The target is a YlmC/YmxH family sporulation protein from Bacillota. Its binding site runs along a beta strand of mixed hydrophobic and acidic residues and takes in neighboring strands, a loop and the N-terminal region.

Target sequence: MFKLSEIREKEIININNGERIGYADDFELNLEEGCIDGIVIGGMGKVLGLFGKNTETIIPWSDIVRIGTDIILVNYKGQLLE

Starting minibinder, 70 residues: SPKYTLRIGGLKTEQEAERALRRIASIAKATGAISLEKFKNIIYIVYNLLFPGPPITPEEVDRKAEELLQ

Backbone model:
């Protein structure tokens, strides 16, 4: 079992397209279900302030294929805003 | 619309964690949308998955839930 503090230190790689997504910026907690919905990935818009309210991408927790020592493999089919 | 999600990756201290849990407890009491068991899961996540310290025990989770919801 990995703590979220450990998960933040692992590089996320999307096996769907081979892209190096980067590192978790935050986690979305679902209060009604009492669980983690996904990993929050901030887009370039947060740094530049040019993109709208949906500059962040949430990788669903169910898209995690494997959590290794240094890498998290996800199968994310959505589009990252870069 | 009601907010039933929260971002939790920025909690660096126990004081921030306690403050977040008190906000969540207030939502639970005001709306009735978060069952006791779901709130206990949230306490577990905050204390046992976010911080590098020793894990909080199930007894402490139960006690914290009782305190925060009173």
């Amino acid at each position: 079992m990995f703590k979220l503090s450990e998960i933040r230190e692992k590089e996320i790689i999307n096996i769907n397209n081979g892209e190096r997504i980067g590192y978790a910026d935050d986690f979305e907690l679902n209060l009604e279900e009492g669980c983690i919905d996904g990993i929050v990935i901030g887009g370039m818009g947060k740094v530049l302030g040019l993109f709208g309210k949906n500059t962040e991408t949430i990788i669903p927790w169910s898209d995690i294929v494997r959590i290794g020592t240094d890498i998290i493999l996800v199968n994310y089919k959505g589009q990252l805003l870069e | 619309s009601p907010k039933y999600t929260l971002r939790i990756g920025g909690l660096k201290t126990e004081q921030e964690a306690e403050r977040a849990l008190r906000r969540i407890a207030s939502i639970a009491k005001a709306t009735g949308a978060i069952s006791l068991e779901k709130f206990k899961n949230i306490i577990y996540i905050v204390y046992n998955l976010l911080f590098p310290g020793p894990p909080i025990t199930p007894e402490e989770v139960d006690r914290k839930a009782e305190e925060l919801l009173q």

Every structure and outcome here reflects a computed view of the interface, and none comes from a laboratory measurement. Each variant is built on and compared with the baseline, the best design so far.

Asn48Ser changes a residue in the binder's second helix that only grazes target Lys3. The calculation strongly favors it, and it becomes the baseline. Ser48 makes no steady contact, while binder Leu6 gains packing against target Leu29 and binder Leu50 leaves target Leu4. The benefit may be indirect, since these shifts do not clearly explain its size.

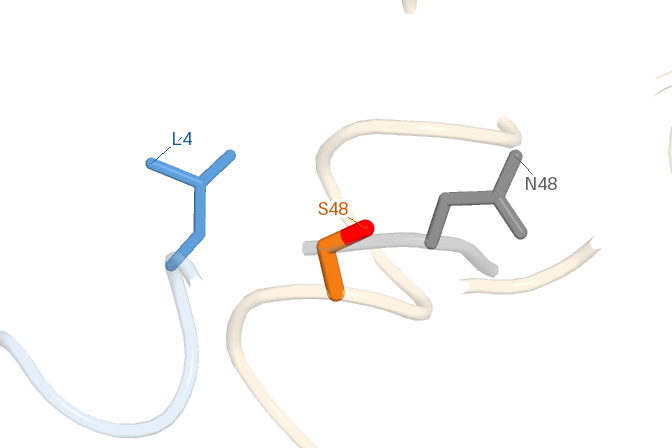
Asn48Ser is shown with the old side chain in gray, the new one in orange and target Leu4 in blue. These views use one predicted model apiece and draw its polar contacts as dashes; a bond that most other predictions lack is treated as absent in the text.

Ile34Leu/Leu49Phe replaces a loop isoleucine resting on target Leu31 and a second-helix leucine against target Leu4 and Phe27. The pair is predicted to weaken binding greatly. Leu34 keeps its partner, while Phe49 lies along target Met1 through Leu4 and gives up Phe27. Either change could be responsible.

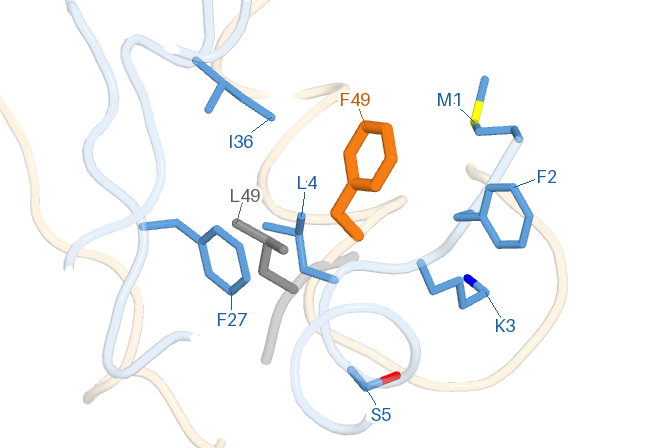
Leu49Phe is shown with target Met1 through Ser5, Phe27 and Ile36.

In Leu6Arg/Ala33Val, the original strand leucine touches target Leu29 and Leu31, and the loop alanine brushes target Glu32. Predicted binding is about the same, so the baseline stays. Arg6 keeps the backbone hydrogen bond to Leu29 but loses the packing there, and Val33 settles against Glu32. Backbone pairing may help this position tolerate a different side chain.

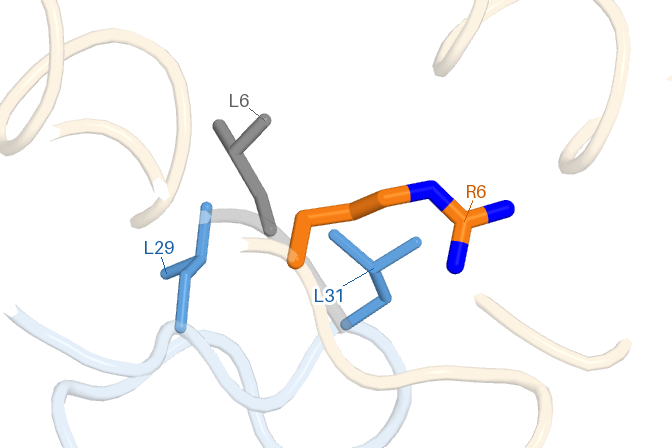
Leu6Arg appears beside target Leu29 and Leu31.

Ala33Asn changes that same alanine, at the fringe of target Glu32, on its own. It is disfavored by the calculation. Asn33 engages Glu32 no better, and binder Leu6 loses contact with target Leu31. The polar amide may unsettle the loop without finding a partner.

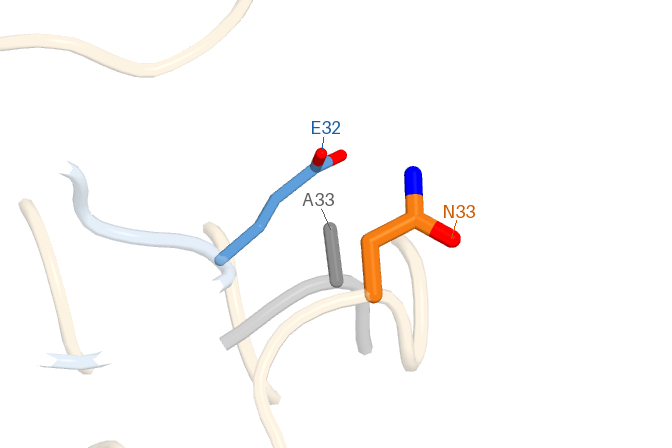
Ala33Asn is drawn with target Glu32.

Ile8Glu alters a residue just past the binder's strand, which packs against target Phe27 and Leu29 and hydrogen-bonds through its backbone to target Asp26. The calculation strongly disfavors it. Glu8 holds no steady contact, and the strand pairing shifts, so binder Tyr4 bonds to target Leu29 instead of Leu31. A carboxylate probably cannot settle on a hydrophobic patch bordered by acids.

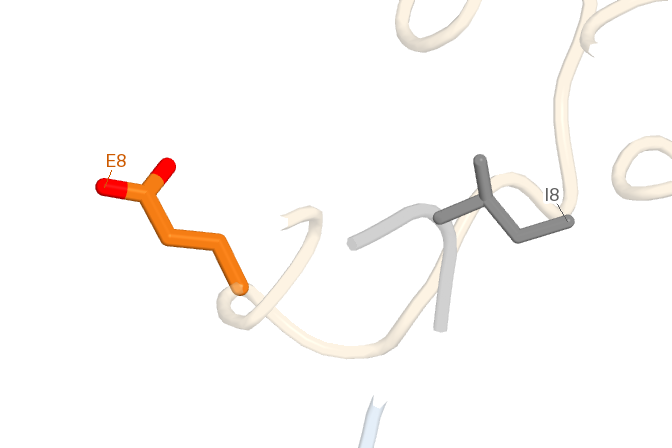
Ile8Glu is shown with the old binder laid onto the new pose and no target residue near enough to draw.

Arg7His/Gly9Gln replaces a strand arginine that forms salt bridges with target Glu28 and Glu56, and a loop glycine whose backbone bonds to target Asp26. This variant is predicted to weaken binding. Neither new residue keeps a steady contact, and binder Ile8 loses its bond to Asp26. Lost charge pairing is a plausible cause, though the two changes cannot be separated.

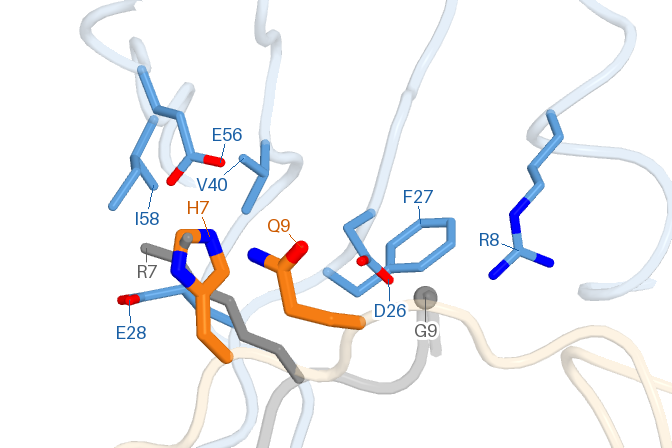
Arg7His/Gly9Gln is shown with target residues including Asp26, Glu28 and Glu56.

Ile24Trp/Pro52Ser changes a first-helix residue touching target Leu31 and a loop proline with no lasting contact. The calculation disfavors the pair. Trp24 still meets Leu31, and Ser52 only skims target Lys3 and Ser5. The large ring may crowd its neighbors, or losing proline may loosen the loop.

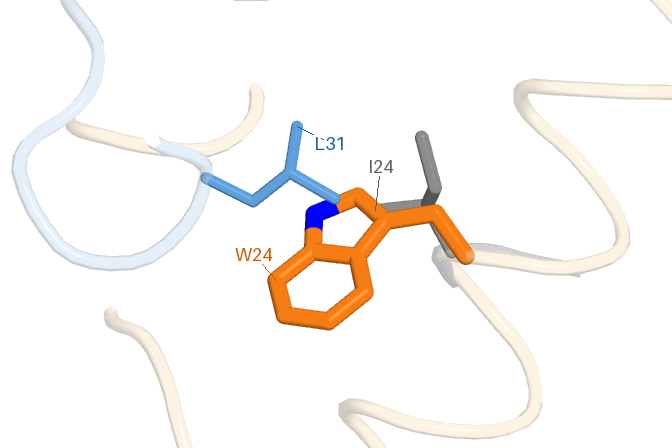
Ile24Trp appears next to target Leu31.

Gly9Asn/Asn41Gln alters the glycine bonded to target Asp26 and a second-helix residue lying against target Gly34. The calculation shows no clear preference, and neither change is kept. Gln41 stays on Gly34, while Asn9 hydrogen-bonds to target Arg8 and the backbone of target Asp25. Binder Ile8, however, comes off target Phe27, so lost hydrophobic packing may offset the polar gains.

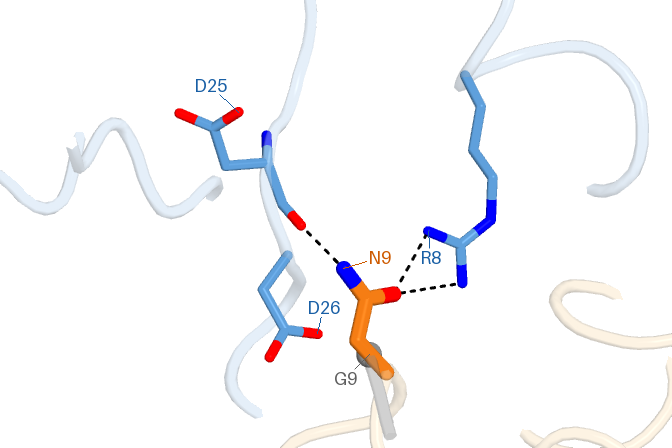
Gly9Asn is drawn with target Arg8, Asp25 and Asp26.

Lys3Met/Gly9Arg replaces a binder loop lysine with no steady contact, along with the glycine at target Asp26. Predicted binding is much weaker. Arg9 forms a salt bridge with Asp26, but the backbone bonds to that residue from binder positions 8 and 9 disappear. The bridge may be a poor trade for that close backbone fit, though Met3 could also contribute.

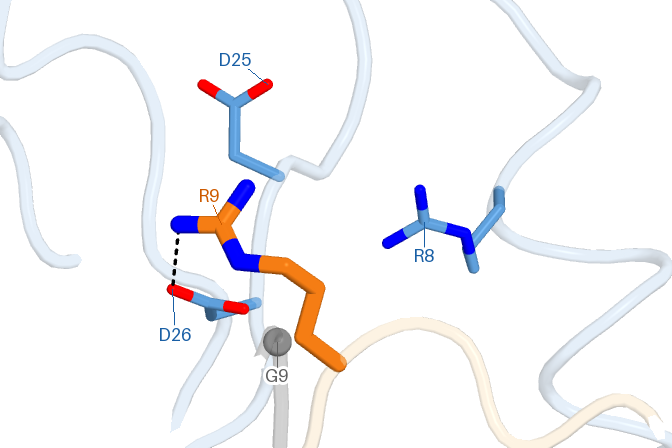
Gly9Arg is shown near target Arg8, Asp25 and Asp26.

Leu49Trp/Phe51Ser changes the leucine on target Leu4 and Phe27 and a loop phenylalanine with no regular partner. It is neither favored nor disfavored, and the baseline stands. Trp49 keeps both contacts and reaches target Arg8, while the Ser51 backbone bonds to target Lys3. Bulk alone at position 49 therefore seems unlikely to explain the Ile34Leu/Leu49Phe result.

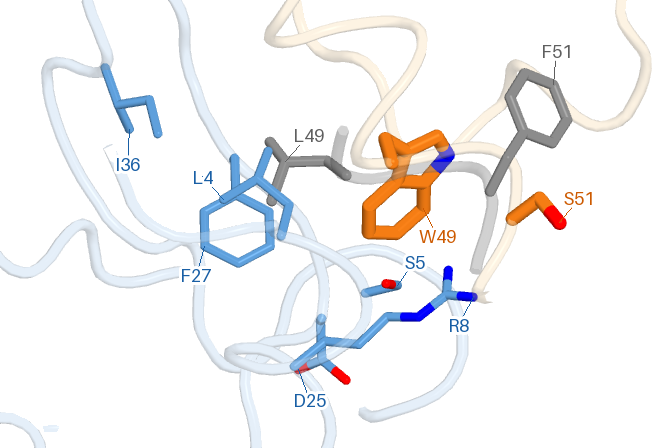
Leu49Trp/Phe51Ser appears with target residues including Leu4, Arg8 and Phe27.

Ile8Tyr puts an aromatic ring where isoleucine meets target Phe27 and Leu29. It is strongly disfavored by the calculation. The binder cannot be placed reliably, so its contacts are unknown. Together with Ile8Glu, this suggests that the patch needs a side chain both nonpolar and compact.

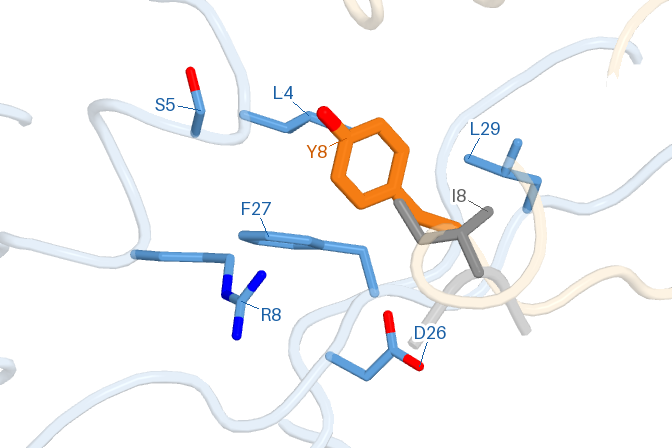
Ile8Tyr is drawn with target residues including Leu4, Phe27 and Leu29.

Ile24Val/Ile56Leu alters the first-helix contact with target Leu31 and a loop residue that has no steady target partner. The pair is predicted to strengthen binding and becomes the baseline. Val24 still touches Leu31, and Leu56 remains unengaged, so the contacts do not explain the gain. Either change might improve the binder's internal packing.

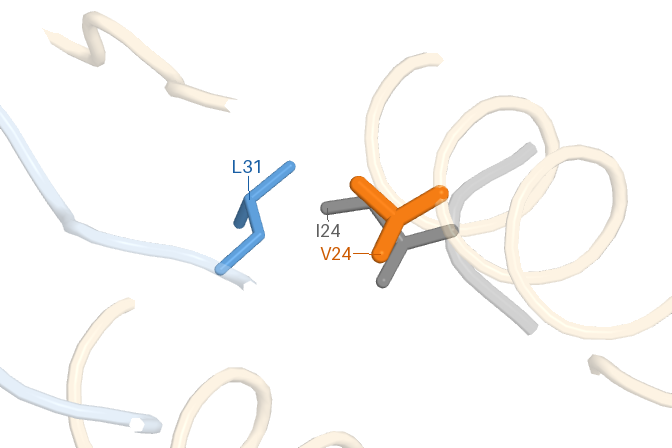
Ile24Val is shown beside target Leu31.

Ile42Thr replaces a second-helix residue nestled against target Leu29, Leu31 and Gly34. Predicted binding hardly moves, and isoleucine is retained. Thr42 keeps only Leu31, while binder Leu49 gains packing on target Leu4, which may compensate.

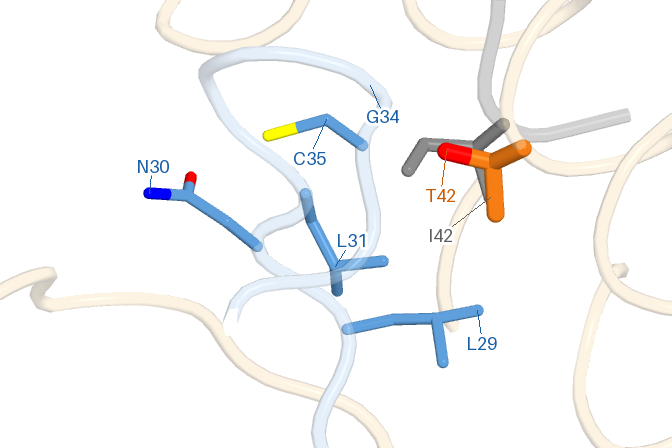
Ile42Thr appears with target residues including Leu29, Leu31 and Gly34.

Ala33Tyr/Ser48Glu changes the alanine near target Glu32 and the serine whose backbone, in this baseline, bonds to target Lys3. The calculation is essentially indifferent, so neither is carried forward. Tyr33 only brushes Glu32, and Glu48 keeps the backbone bond while reaching target Met1. Such peripheral contacts probably add little.

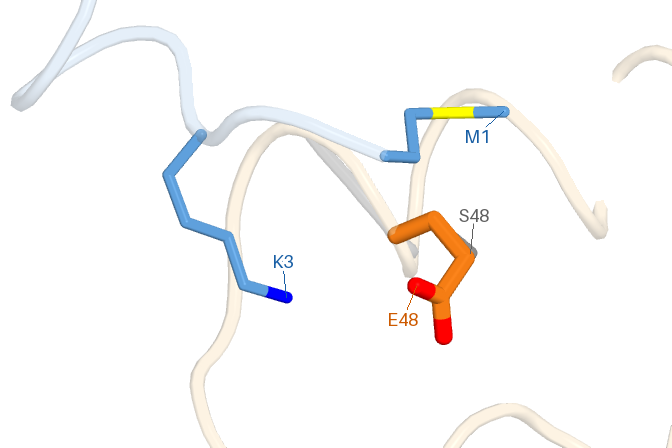
Ser48Glu is drawn with target Met1 and Lys3.

Lys3Thr replaces the binder lysine that now grazes target Glu32. It leaves predicted binding about level and is not kept. Thr3 is just as loosely engaged, suggesting that a positive charge here matters little.

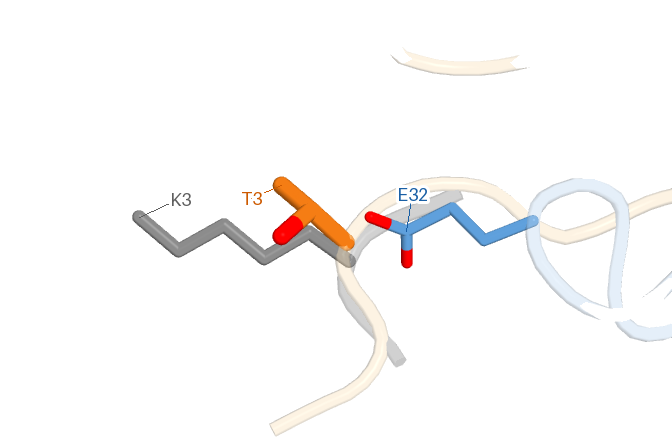
Binder Lys3Thr is shown near target Glu32.

Leu6Val/Ile34Arg changes two residues that touch target Leu31, with Leu6 also contacting target Leu29. The calculation disfavors this variant by a wide margin. Val6 preserves the leucine's contacts, but Arg34 has no steady partner, and binder Tyr4 no longer packs against Leu31. A charge may disrupt this hydrophobic cluster, although neither change is tested alone.

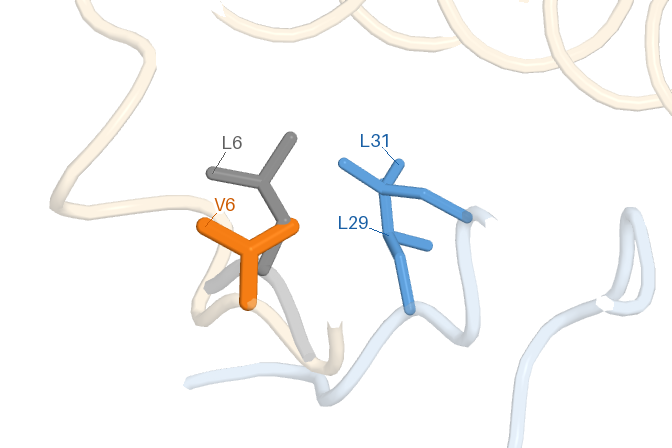
Leu6Val appears beside target Leu29 and Leu31.

Val46Leu enlarges a second-helix residue in faint contact with target Leu29. It is predicted to weaken binding. Leu46 engages Leu29 no more firmly, while binder Lys38 and Leu49 lose their packing on target Gly34 and Phe27, respectively. The extra volume may nudge the helix out of place.

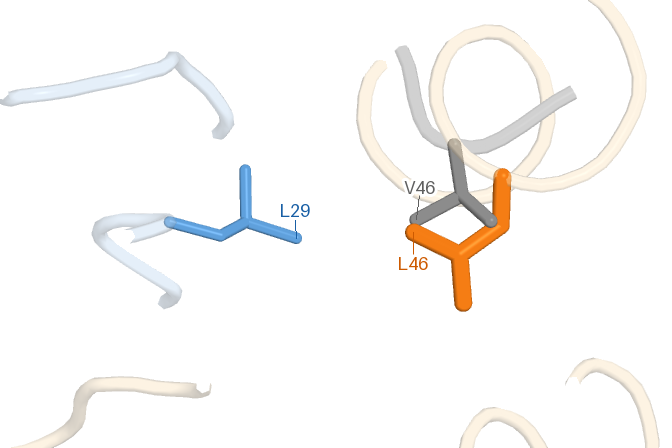
Val46Leu is drawn with target Leu29.

The best design overall carries Ile24Val/Asn48Ser/Ile56Leu, and the calculation strongly favors it over the start.

Final sequence: SPKYTLRIGGLKTEQEAERALRRVASIAKATGAISLEKFKNIIYIVYSLLFPGPPLTPEEVDRKAEELLQ

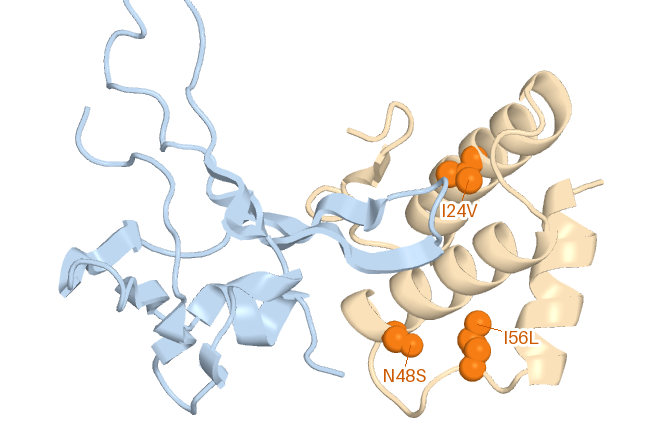
The whole final complex shows the target in pale blue and the binder in pale orange, with side chains that differ from the start as orange spheres.

Against this target, the predictions favor a binder that combines backbone pairing with closely fitted hydrophobic packing. Binder Tyr4 and Leu6 pair with the backbone of target Leu31 and Leu29, and the backbones of binder Ile8 and Gly9 bond to target Asp26. The clearest side-chain preference is for a compact hydrophobic residue at binder position 8, against target Phe27 and Leu29. Next to it, Arg7 appears to suit target Glu28 and Glu56.

Around target Leu31, the favored arrangement uses modest aliphatic residues, binder Val24 and Ile34, though that evidence comes from paired changes. Along the binder's second helix, Ile42, Ile45 and Leu49 cover target Leu29, Ile36 and Phe27, with threonine tolerated at 42. Serine is much preferred to asparagine at 48.

The predictions argue against glutamate or tyrosine at binder position 8, asparagine at 33 and leucine at 46. Less certainly, they argue against long side chains at 9, tryptophan at 24 and replacing Arg7 or Ile34. Added contacts at the rim bring little predicted benefit, so preserving the central fit comes first.